A nanobody against a phosphopantetheine-binding protein

The target was a phosphopantetheine-binding protein from Thermodesulfobacteriota, with the sequence MELIEELKQLMLEVGVEPAVVEQLDPSRLLAQQGVDSLDGPAFVMAVERRYGINISDADALRLKTLENFADRIGAGR

The starting design was a nanobody of sequence EVQLVESGGGLVQPGGSLRLSCAASGRLNDNVTMGWFRQAPGKGRELVASIYISTGRTYYPDSVEGRFTISRDNAKRMVYLQMNSLRAEDTAVYYCAAKEIIRPGSSEKYWGQGTQVTVSS

Predicted complex (target, then binder):
């Protein structure tokens, strides 16, 4: 499974609606695609746990698209 | 069934501090993010702080510039916002909100009634 699809599964796991997740464009801002501003902390934590990385508060502010998260995961490995 | 009740708003001078409280009642699991939003006249609501209840992980947007601190007391079912170095532009109605993960693909969002914060000389 490609990393973007894994990230979409994590969005589902943190309660983001399937219709929103299904249509996520990895290059566009999550906030403009129906991901709630309160979804952020749970999603960041889910990413940390799944991939064994630490995402600092400063890093989290810059992670605004699924591609941003994918790049961060690649960099932390 | 879930209710969020804010308190602690009021009038404060620039440079002052306020502490907002949010009491949660009803059935709310620990798989929840709680946060504070504010809405100034003529503007949309914006997040100013959030906390994932089970771990205490916090998030703050750049707009608060380190002046606000969110905290939790899980035993009391309380979330707090400590607001320091207040400025006129912080004047807004402040809302407590919660987003509870029910299951994959499903969550519930709850709002409090709001509490007015006014920063004025």
């Amino acid at each position: 499974m490609e990393l973007i699809e894994e990230l979409k599964q994590l969005m589902l796991e943190v309660g983001v609606e399937p219709a929103v997740v299904e249509q996520l464009d990895p290059s566009r801002l999550l906030a403009q695609q129906g991901v709630d501003s309160l979804d952020g902390p749970a999603f960041v934590m889910a990413v940390e746990r799944r991939y064994g990385i630490n995402i600092s508060d400063a890093d989290a502010l810059r992670l605004k698209t699924l591609e941003n998260f994918a790049d961060r995961i690649g960099a932390g490995r | 069934e879930v209710q969020l009740v804010e308190s602690g708003g009021g009038l404060v001078q620039p440079g002052g501090s306020l502490r907002l409280s949010c009491a949660a009642s009803g059935r709310l699991n620990d798989n929840v993010t709680m946060g504070w939003f504010r809405q100034a006249p003529g503007k949309g609501r914006e997040l100013v702080a959030s906390i994932y209840i089970s771990t205490g992980r916090t998030y703050y947007p750049d707009s608060v510039e380190g002046r606000f601190t969110i905290s939790r007391d899980n035993a009391k079912r309380m979330v707090y916002l400590q607001m320091n170095s207040l400025r006129a532009e912080d004047t807004a109605v402040y809302y407590c909100a919660a987003k509870e993960i029910i299951r994959p693909g499903s969550s519930e969002k709850y709002w409090g009634q709001g509490t007015q914060v006014t920063v004025s000389s």

Residues are numbered sequentially along each chain, not by an antibody scheme. All structures, and the effect of every mutation, were computed rather than measured.

The nanobody engaged the target with all three CDRs and part of its framework. Thr33 of CDR1 lay against the target's Leu38 and Pro41, while framework residues Phe37 and Leu47 met Leu38 and Ser37, respectively. In CDR2, Tyr52 and Thr55 rested on the target's Met45, Tyr59 touched its Leu61, and Arg57 paired with its Glu48 and Asp57. CDR3 ran alongside target residues Leu12 to Gly15 and presented Lys99 and Lys109 to the acidic patch of Asp36 and Asp39. Each variant was made from the best design so far, the parent, and replaced it only if predicted to improve on it.

The Ser50→Gln mutation in CDR2 was predicted to help binding. Serine had only grazed the target's Leu38 and Pro41, whereas glutamine packed against Pro41 and hydrogen-bonded to the backbone of Ser37. Its extra reach and polar tip probably outweighed the loss of contact between the binder's Tyr52 and the target's Ala42. This variant became the parent.

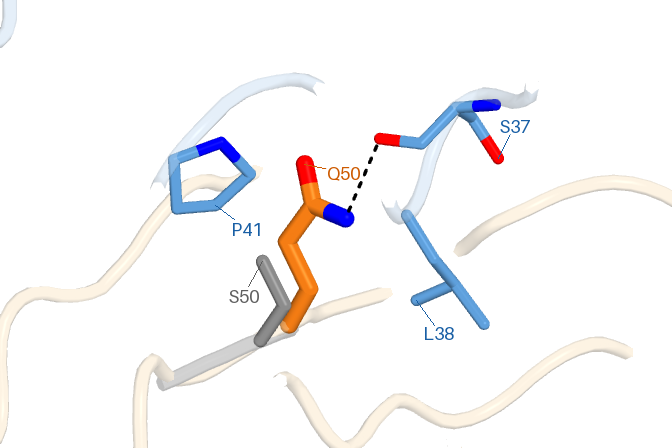
Ser50→Gln beside target residues Ser37, Leu38 and Pro41, with the old side chain gray, the new one orange and the target's residues blue. Dashes in these pictures mark polar contacts in a single prediction; a bond that most other predictions lack is treated as absent in the text.

With Thr55→Pro in CDR2 and Gly105→Arg in CDR3, predicted association was strongly disfavored relative to the parent. Thr55 had packed on the target's Met45, and Gly105 had made a backbone-to-backbone hydrogen bond with its Leu12. No reliable pose emerged, and the pairing left open how much each mutation contributed.

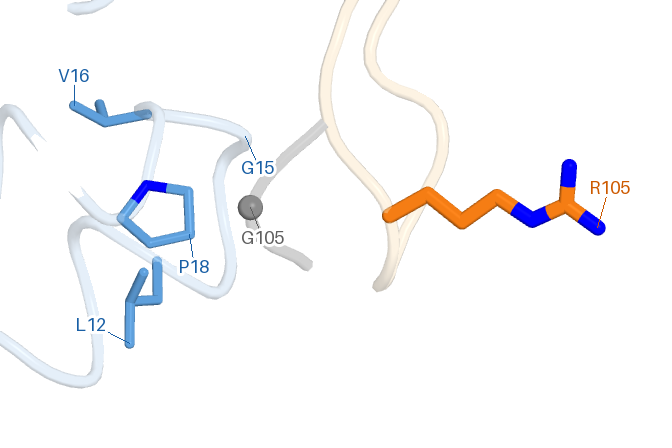
Gly105→Arg laid onto the parent's pose, near the target's Leu12, Gly15, Val16 and Pro18.

Gly105→Ser alone was a strongly affinity-reducing change in the model, and the complex again had no dependable structure. Since even a small side chain was costly, the bond to the target's Leu12 may have required a very close approach, or a backbone conformation that glycine adopts most easily.

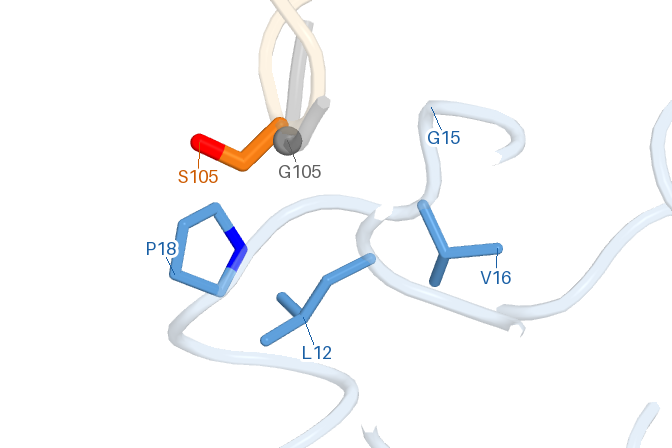
Gly105→Ser with target residues Leu12, Gly15, Val16 and Pro18.

The Arg57→Asn variant was predicted to bind far less tightly than the parent. The CDR2 arginine had formed salt bridges with the target's Glu48 and Asp57 and a hydrogen bond to the backbone of its Ile55. Short, neutral asparagine could presumably replace neither the reach nor the charge, and the variant could not be placed with confidence.

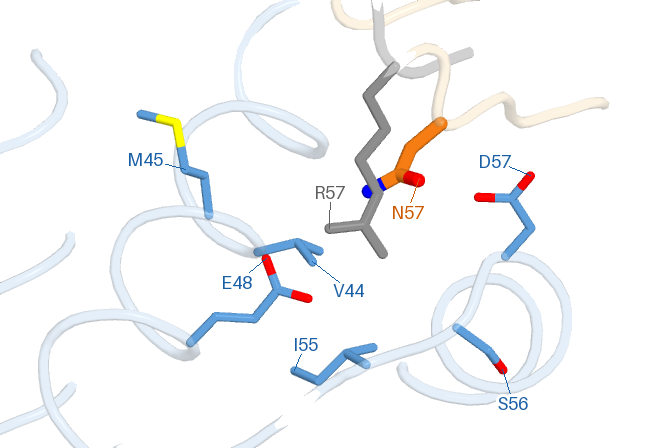
Arg57→Asn near the target's Met45, Glu48, Ile55 and Asp57.

Pro104→Leu in CDR3 was predicted to hurt binding badly. Proline had packed on the target's Glu13, and leucine touched both Glu13 and Leu12. Elsewhere, the binder's Thr33 lost a hydrogen bond that it made to the Leu38 backbone in this parent, and Lys99 stopped packing on the target's Asp36. These shifts did not clearly account for so large a penalty.

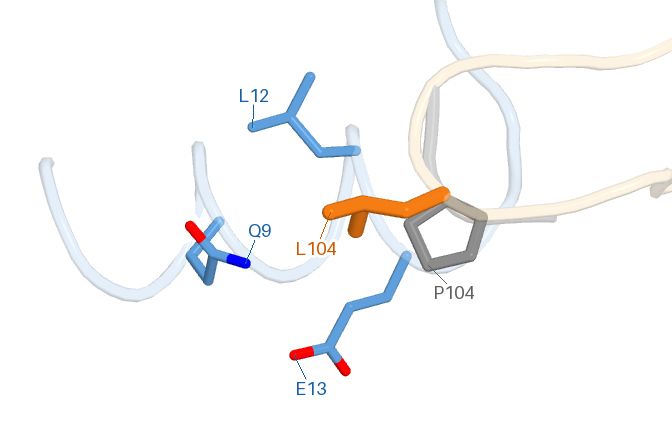
Pro104→Leu beside the target's Gln9, Leu12 and Glu13.

For the binder carrying Tyr52→Trp, computed association was much less favorable than the parent's. The larger CDR2 ring kept the target's Met45 and reached Ala42, but its bulk appeared to unsettle the neighbors. The binder's Arg57 lost its salt bridge to Asp57, its Glu65 came near that same acidic target residue, and its Thr33 lost packing on Pro41 and the bond to Leu38. New contacts from Arg57 to the target's Met45 and from Lys99 to the Val14 backbone did not compensate.

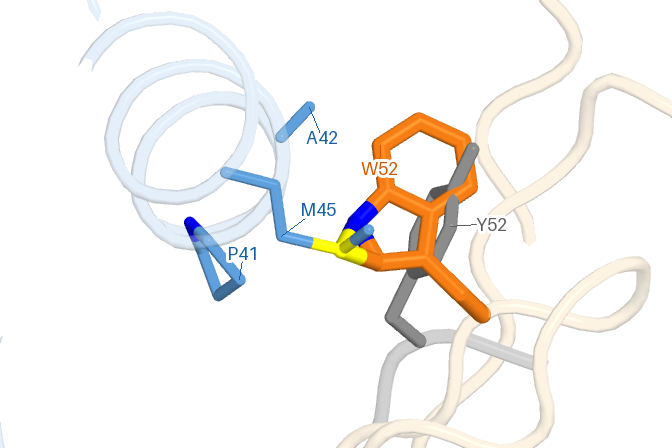
Tyr52→Trp with target residues Pro41, Ala42 and Met45.

Gly105→Thr was modelled as sharply lowering affinity, with no trustworthy pose. As with serine, a side chain, this time a branched one, seemed incompatible with the backbone contact to the target's Leu12.

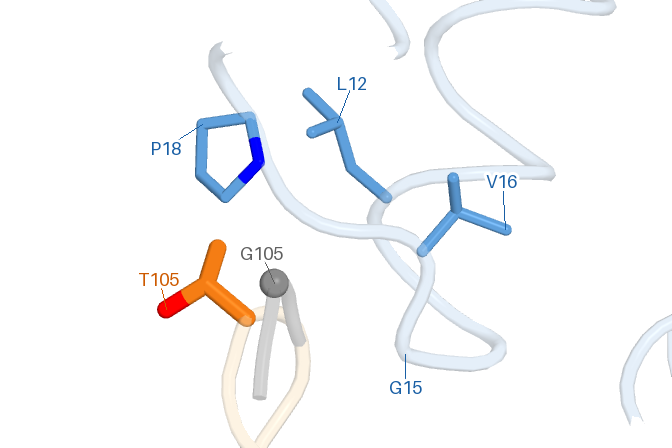
Gly105→Thr near the target's Leu12, Gly15, Val16 and Pro18.

The Ile101→Glu variant was expected to bind much more weakly than the parent. This CDR3 isoleucine had packed against the target's Val14, and with glutamate the pose became uncertain. A negative charge was plausibly unwelcome beside a nonpolar side chain and close to the target's own Glu13.

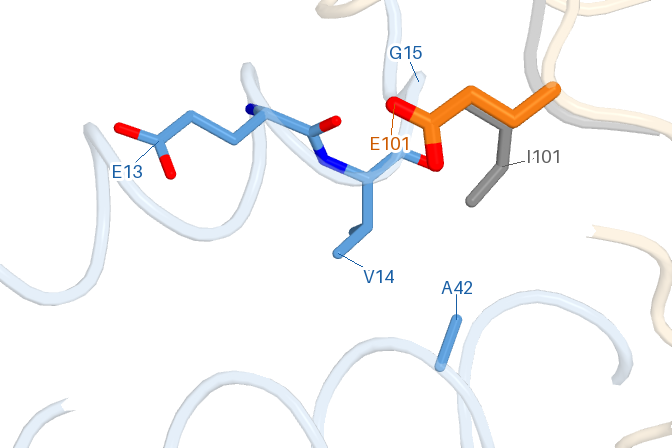
Ile101→Glu laid onto the parent's pose, with the target's Glu13, Val14, Gly15 and Ala42.

Ala98→Met and Lys109→Asn, both in CDR3, were together predicted to harm binding severely. Ala98 had just brushed the target's Leu38, while Lys109 had packed against and formed a salt bridge with Asp36. Crowding by methionine, loss of the charge, or both could explain why no convincing complex was found.

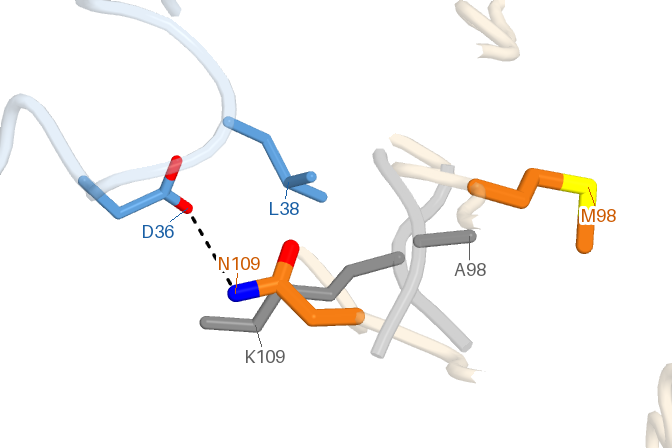
Lys109→Asn and Ala98→Met beside the target's Asp36 and Leu38.

With Tyr59→Trp in CDR2, predicted association was favored over the parent's. Tyrosine had by then been resting on the target's Ala60, whereas tryptophan lay against Pro41, Met45 and Asp57. The broad indole probably covered this largely nonpolar surface better. The binder's Thr33 lost its hydrogen bond to the target's Leu38, which suggested that this bond was dispensable. The variant became the parent.

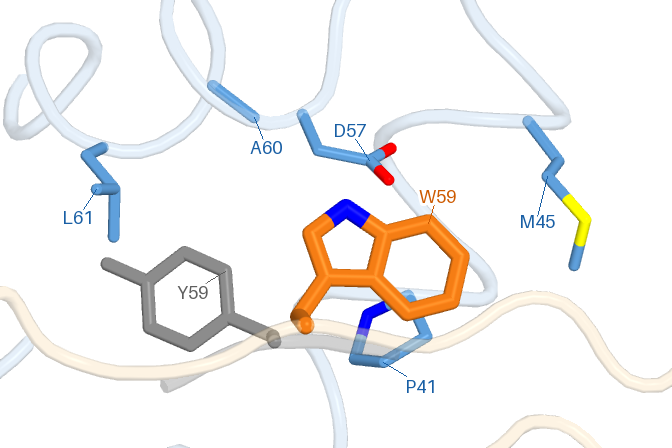
Tyr59→Trp among target residues Pro41, Met45, Asp57, Ala60 and Leu61.

Ser106→Val in CDR3 was affinity-neutral in the model and was not kept. Both side chains only skimmed the target's Gly15, so exchanging a polar group for a nonpolar one apparently mattered little.

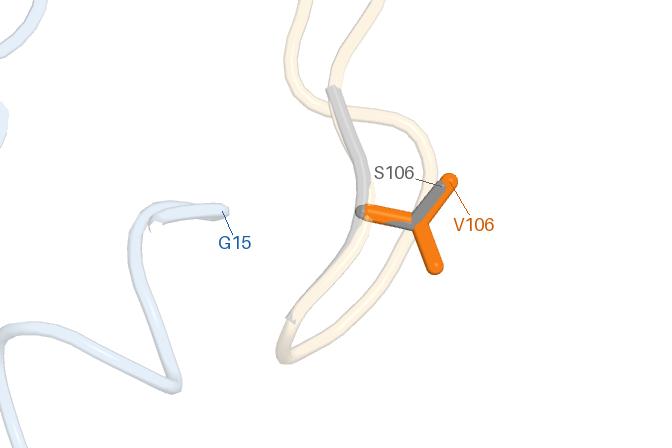
Ser106→Val next to the target's Gly15.

The Gln50→Ile variant was predicted to bind far less tightly than the parent and had no well-defined pose. Isoleucine could not reproduce glutamine's hydrogen bond to the target's Ser37 backbone. Because the original serine had been tolerated without that bond, branched, nonpolar bulk beside Pro41 was probably a liability as well.

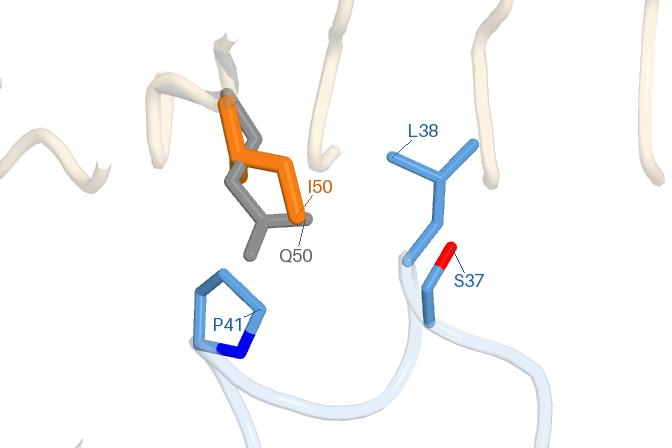
Gln50→Ile laid onto the parent's pose, near the target's Ser37, Leu38 and Pro41.

Tyr52→Asp with Thr55→Ser was predicted to hurt binding. Aspartate still packed on the target's Met45, and serine, like threonine in this parent, scarcely reached it. The binder's Phe37, Pro61 and Ala97 gained packing on the target's Ser37, Leu61 and Leu38, respectively, but Lys99 lost both its packing and its salt bridge with Asp36. That loss, or poorer cover for Met45, may have been responsible, though the two mutations were not separated.

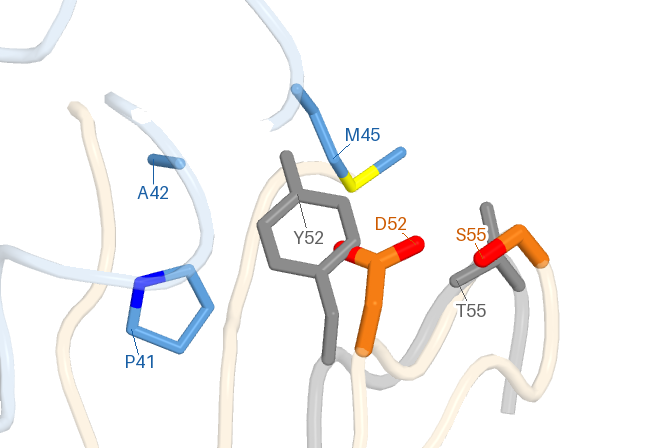
Tyr52→Asp and Thr55→Ser with the target's Pro41, Ala42 and Met45.

For the binder carrying Gly35→Asn in CDR1, modelled association was heavily disfavored. Neither residue made much contact with the target's Leu38, but the pose shifted, as though the added side chain had no room. The binder's Gln50 lost its bond to Ser37, and Thr33 and Tyr52 came away from the target's Pro41 and Met45. Fresh packing by the binder's Leu47, Gln50 and Ala97 did not make up the difference.

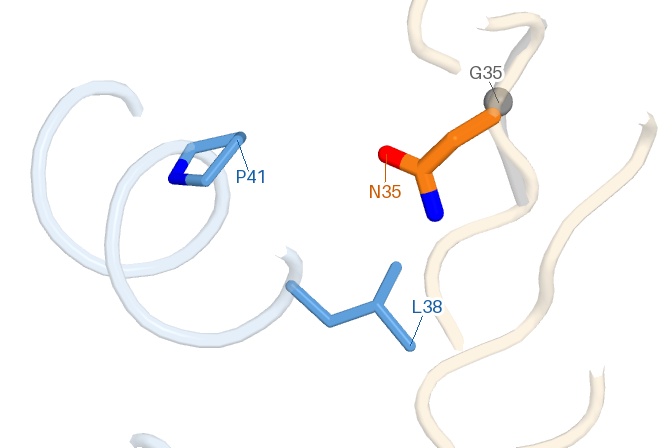
Gly35→Asn near the target's Leu38 and Pro41, with the parent laid onto the variant's pose.

Gly105→Trp greatly reduced the computed affinity and left the binder without a credible placement. The largest side chain thus fared like serine and threonine, reinforcing the inference that the contact with the target's Leu12 needed glycine.

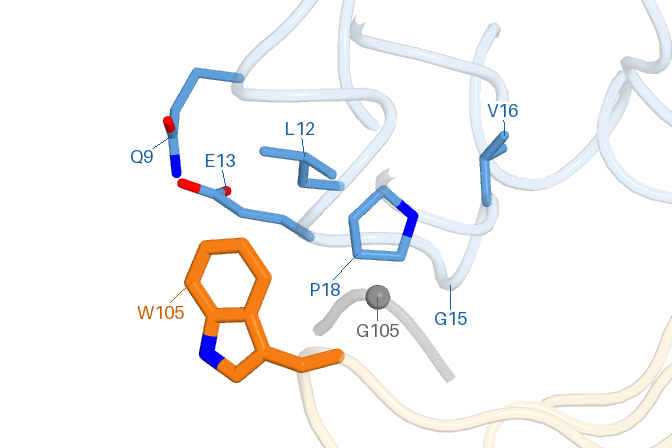
Gly105→Trp with the target's Gln9, Leu12, Glu13, Gly15, Val16 and Pro18.

The Thr55→Ile variant was predicted to bind about as tightly as the parent and was set aside. Isoleucine packed on the target's Met45, which threonine had only grazed, but the added contact brought no evident benefit, perhaps because Tyr52 and Trp59 already covered that methionine.

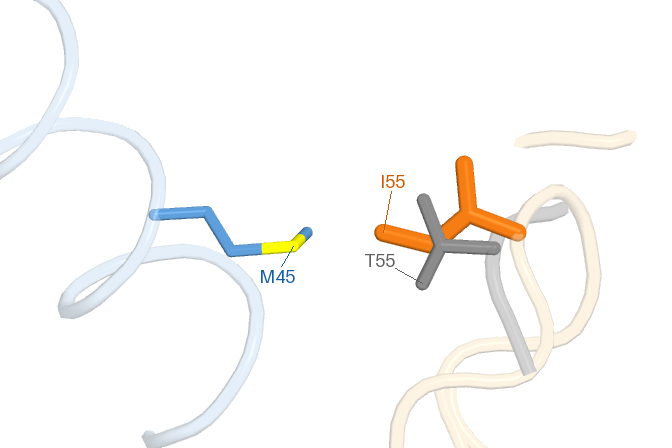
Thr55→Ile beside the target's Met45.

Ile101→Gln was predicted to be neutral for binding and was not carried forward. Glutamine preserved packing on the target's Val14 and hydrogen-bonded to its backbone. The binder's Ser106 also gained a backbone bond with the target's Gly15, while Lys99 lost packing on Asp36. Tolerance of glutamine implied that the trouble with the similarly shaped glutamate had been its charge.

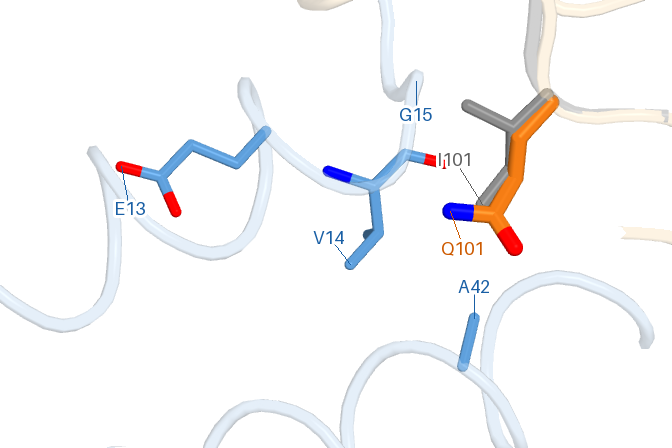
Ile101→Gln with target residues Glu13, Val14, Gly15 and Ala42.

With Asn31→Arg in CDR1 and Pro104→Arg in CDR3, predicted association was favored over the parent's. Asn31 had made no steady contact, but Arg31 hydrogen-bonded to the backbone of the target's Glu13. Arg104 packed on Leu12 and Glu13, as leucine had, and added a salt bridge to Glu13 and a hydrogen bond to Gln9. The binder's Lys99 gave up packing on Asp36 but kept its salt bridges. Positive charge probably suited this acidic region, although neither arginine was tested alone. This variant became the parent.

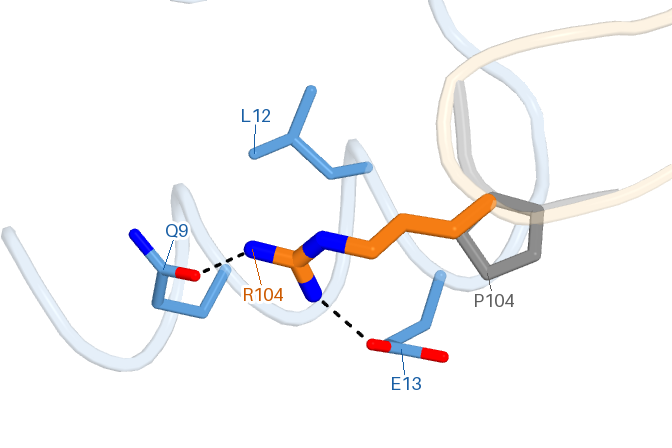
Pro104→Arg beside the target's Gln9, Leu12 and Glu13.

Thr33→Gln in CDR1 with Lys99→Ala in CDR3 was a strongly affinity-reducing combination in the model, and no reliable complex resulted. Threonine had fitted against the target's Leu38 and Pro41, while lysine had packed on Leu38 and paired with Asp36 and Asp39. Lost charge pairing and a poorly fitting glutamine were both possible causes.

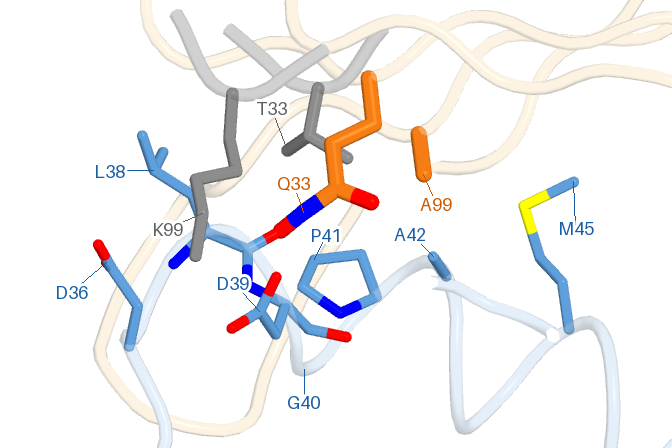
Thr33→Gln and Lys99→Ala near the target's Asp36, Leu38, Asp39 and Pro41.

The best design therefore carried Asn31→Arg, Ser50→Gln, Tyr59→Trp and Pro104→Arg. Its interface was modelled with confidence, and it was predicted to bind far better than the starting design. Its sequence was EVQLVESGGGLVQPGGSLRLSCAASGRLNDRVTMGWFRQAPGKGRELVAQIYISTGRTWYPDSVEGRFTISRDNAKRMVYLQMNSLRAEDTAVYYCAAKEIIRRGSSEKYWGQGTQVTVSS

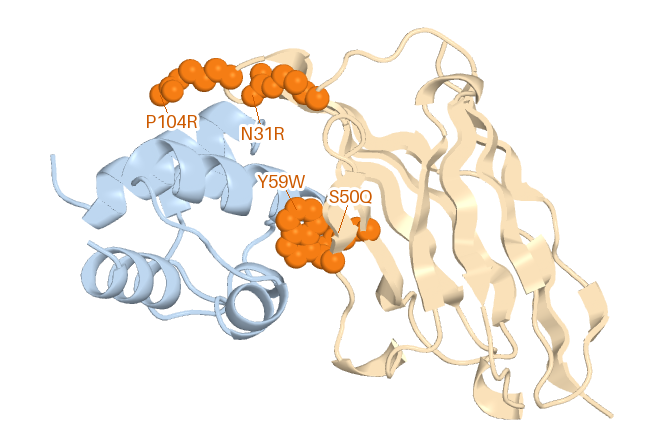
The final complex, with the target pale blue, the binder pale orange and the side chains that differ from the start shown as orange spheres.

Against this target, the predictions favored a binder that covered the nonpolar surface of Leu38, Pro41 and Met45 and met the surrounding acids with long, positive side chains. On the binder, that meant Gln50 for the target's Ser37 backbone, Trp59 for Pro41 and Met45, and Arg57 for Glu48 and Asp57. Arg31 and Arg104 were favored as a pair around the target's Glu13. The binder's Lys99 and Lys109 at the Asp36 and Asp39 patch, and Thr33 on Leu38, also appeared worth keeping, though they were changed only in double mutants.

The predictions favored glycine at binder positions 35 and 105, tyrosine at 52, and an uncharged residue such as isoleucine or glutamine at 101, while 55 and 106 each tolerated a branched nonpolar replacement. They disfavored negative charge at 101, isoleucine at 50, leucine at 104, and extra bulk that displaced neighboring contacts, as tryptophan appeared to do at 52.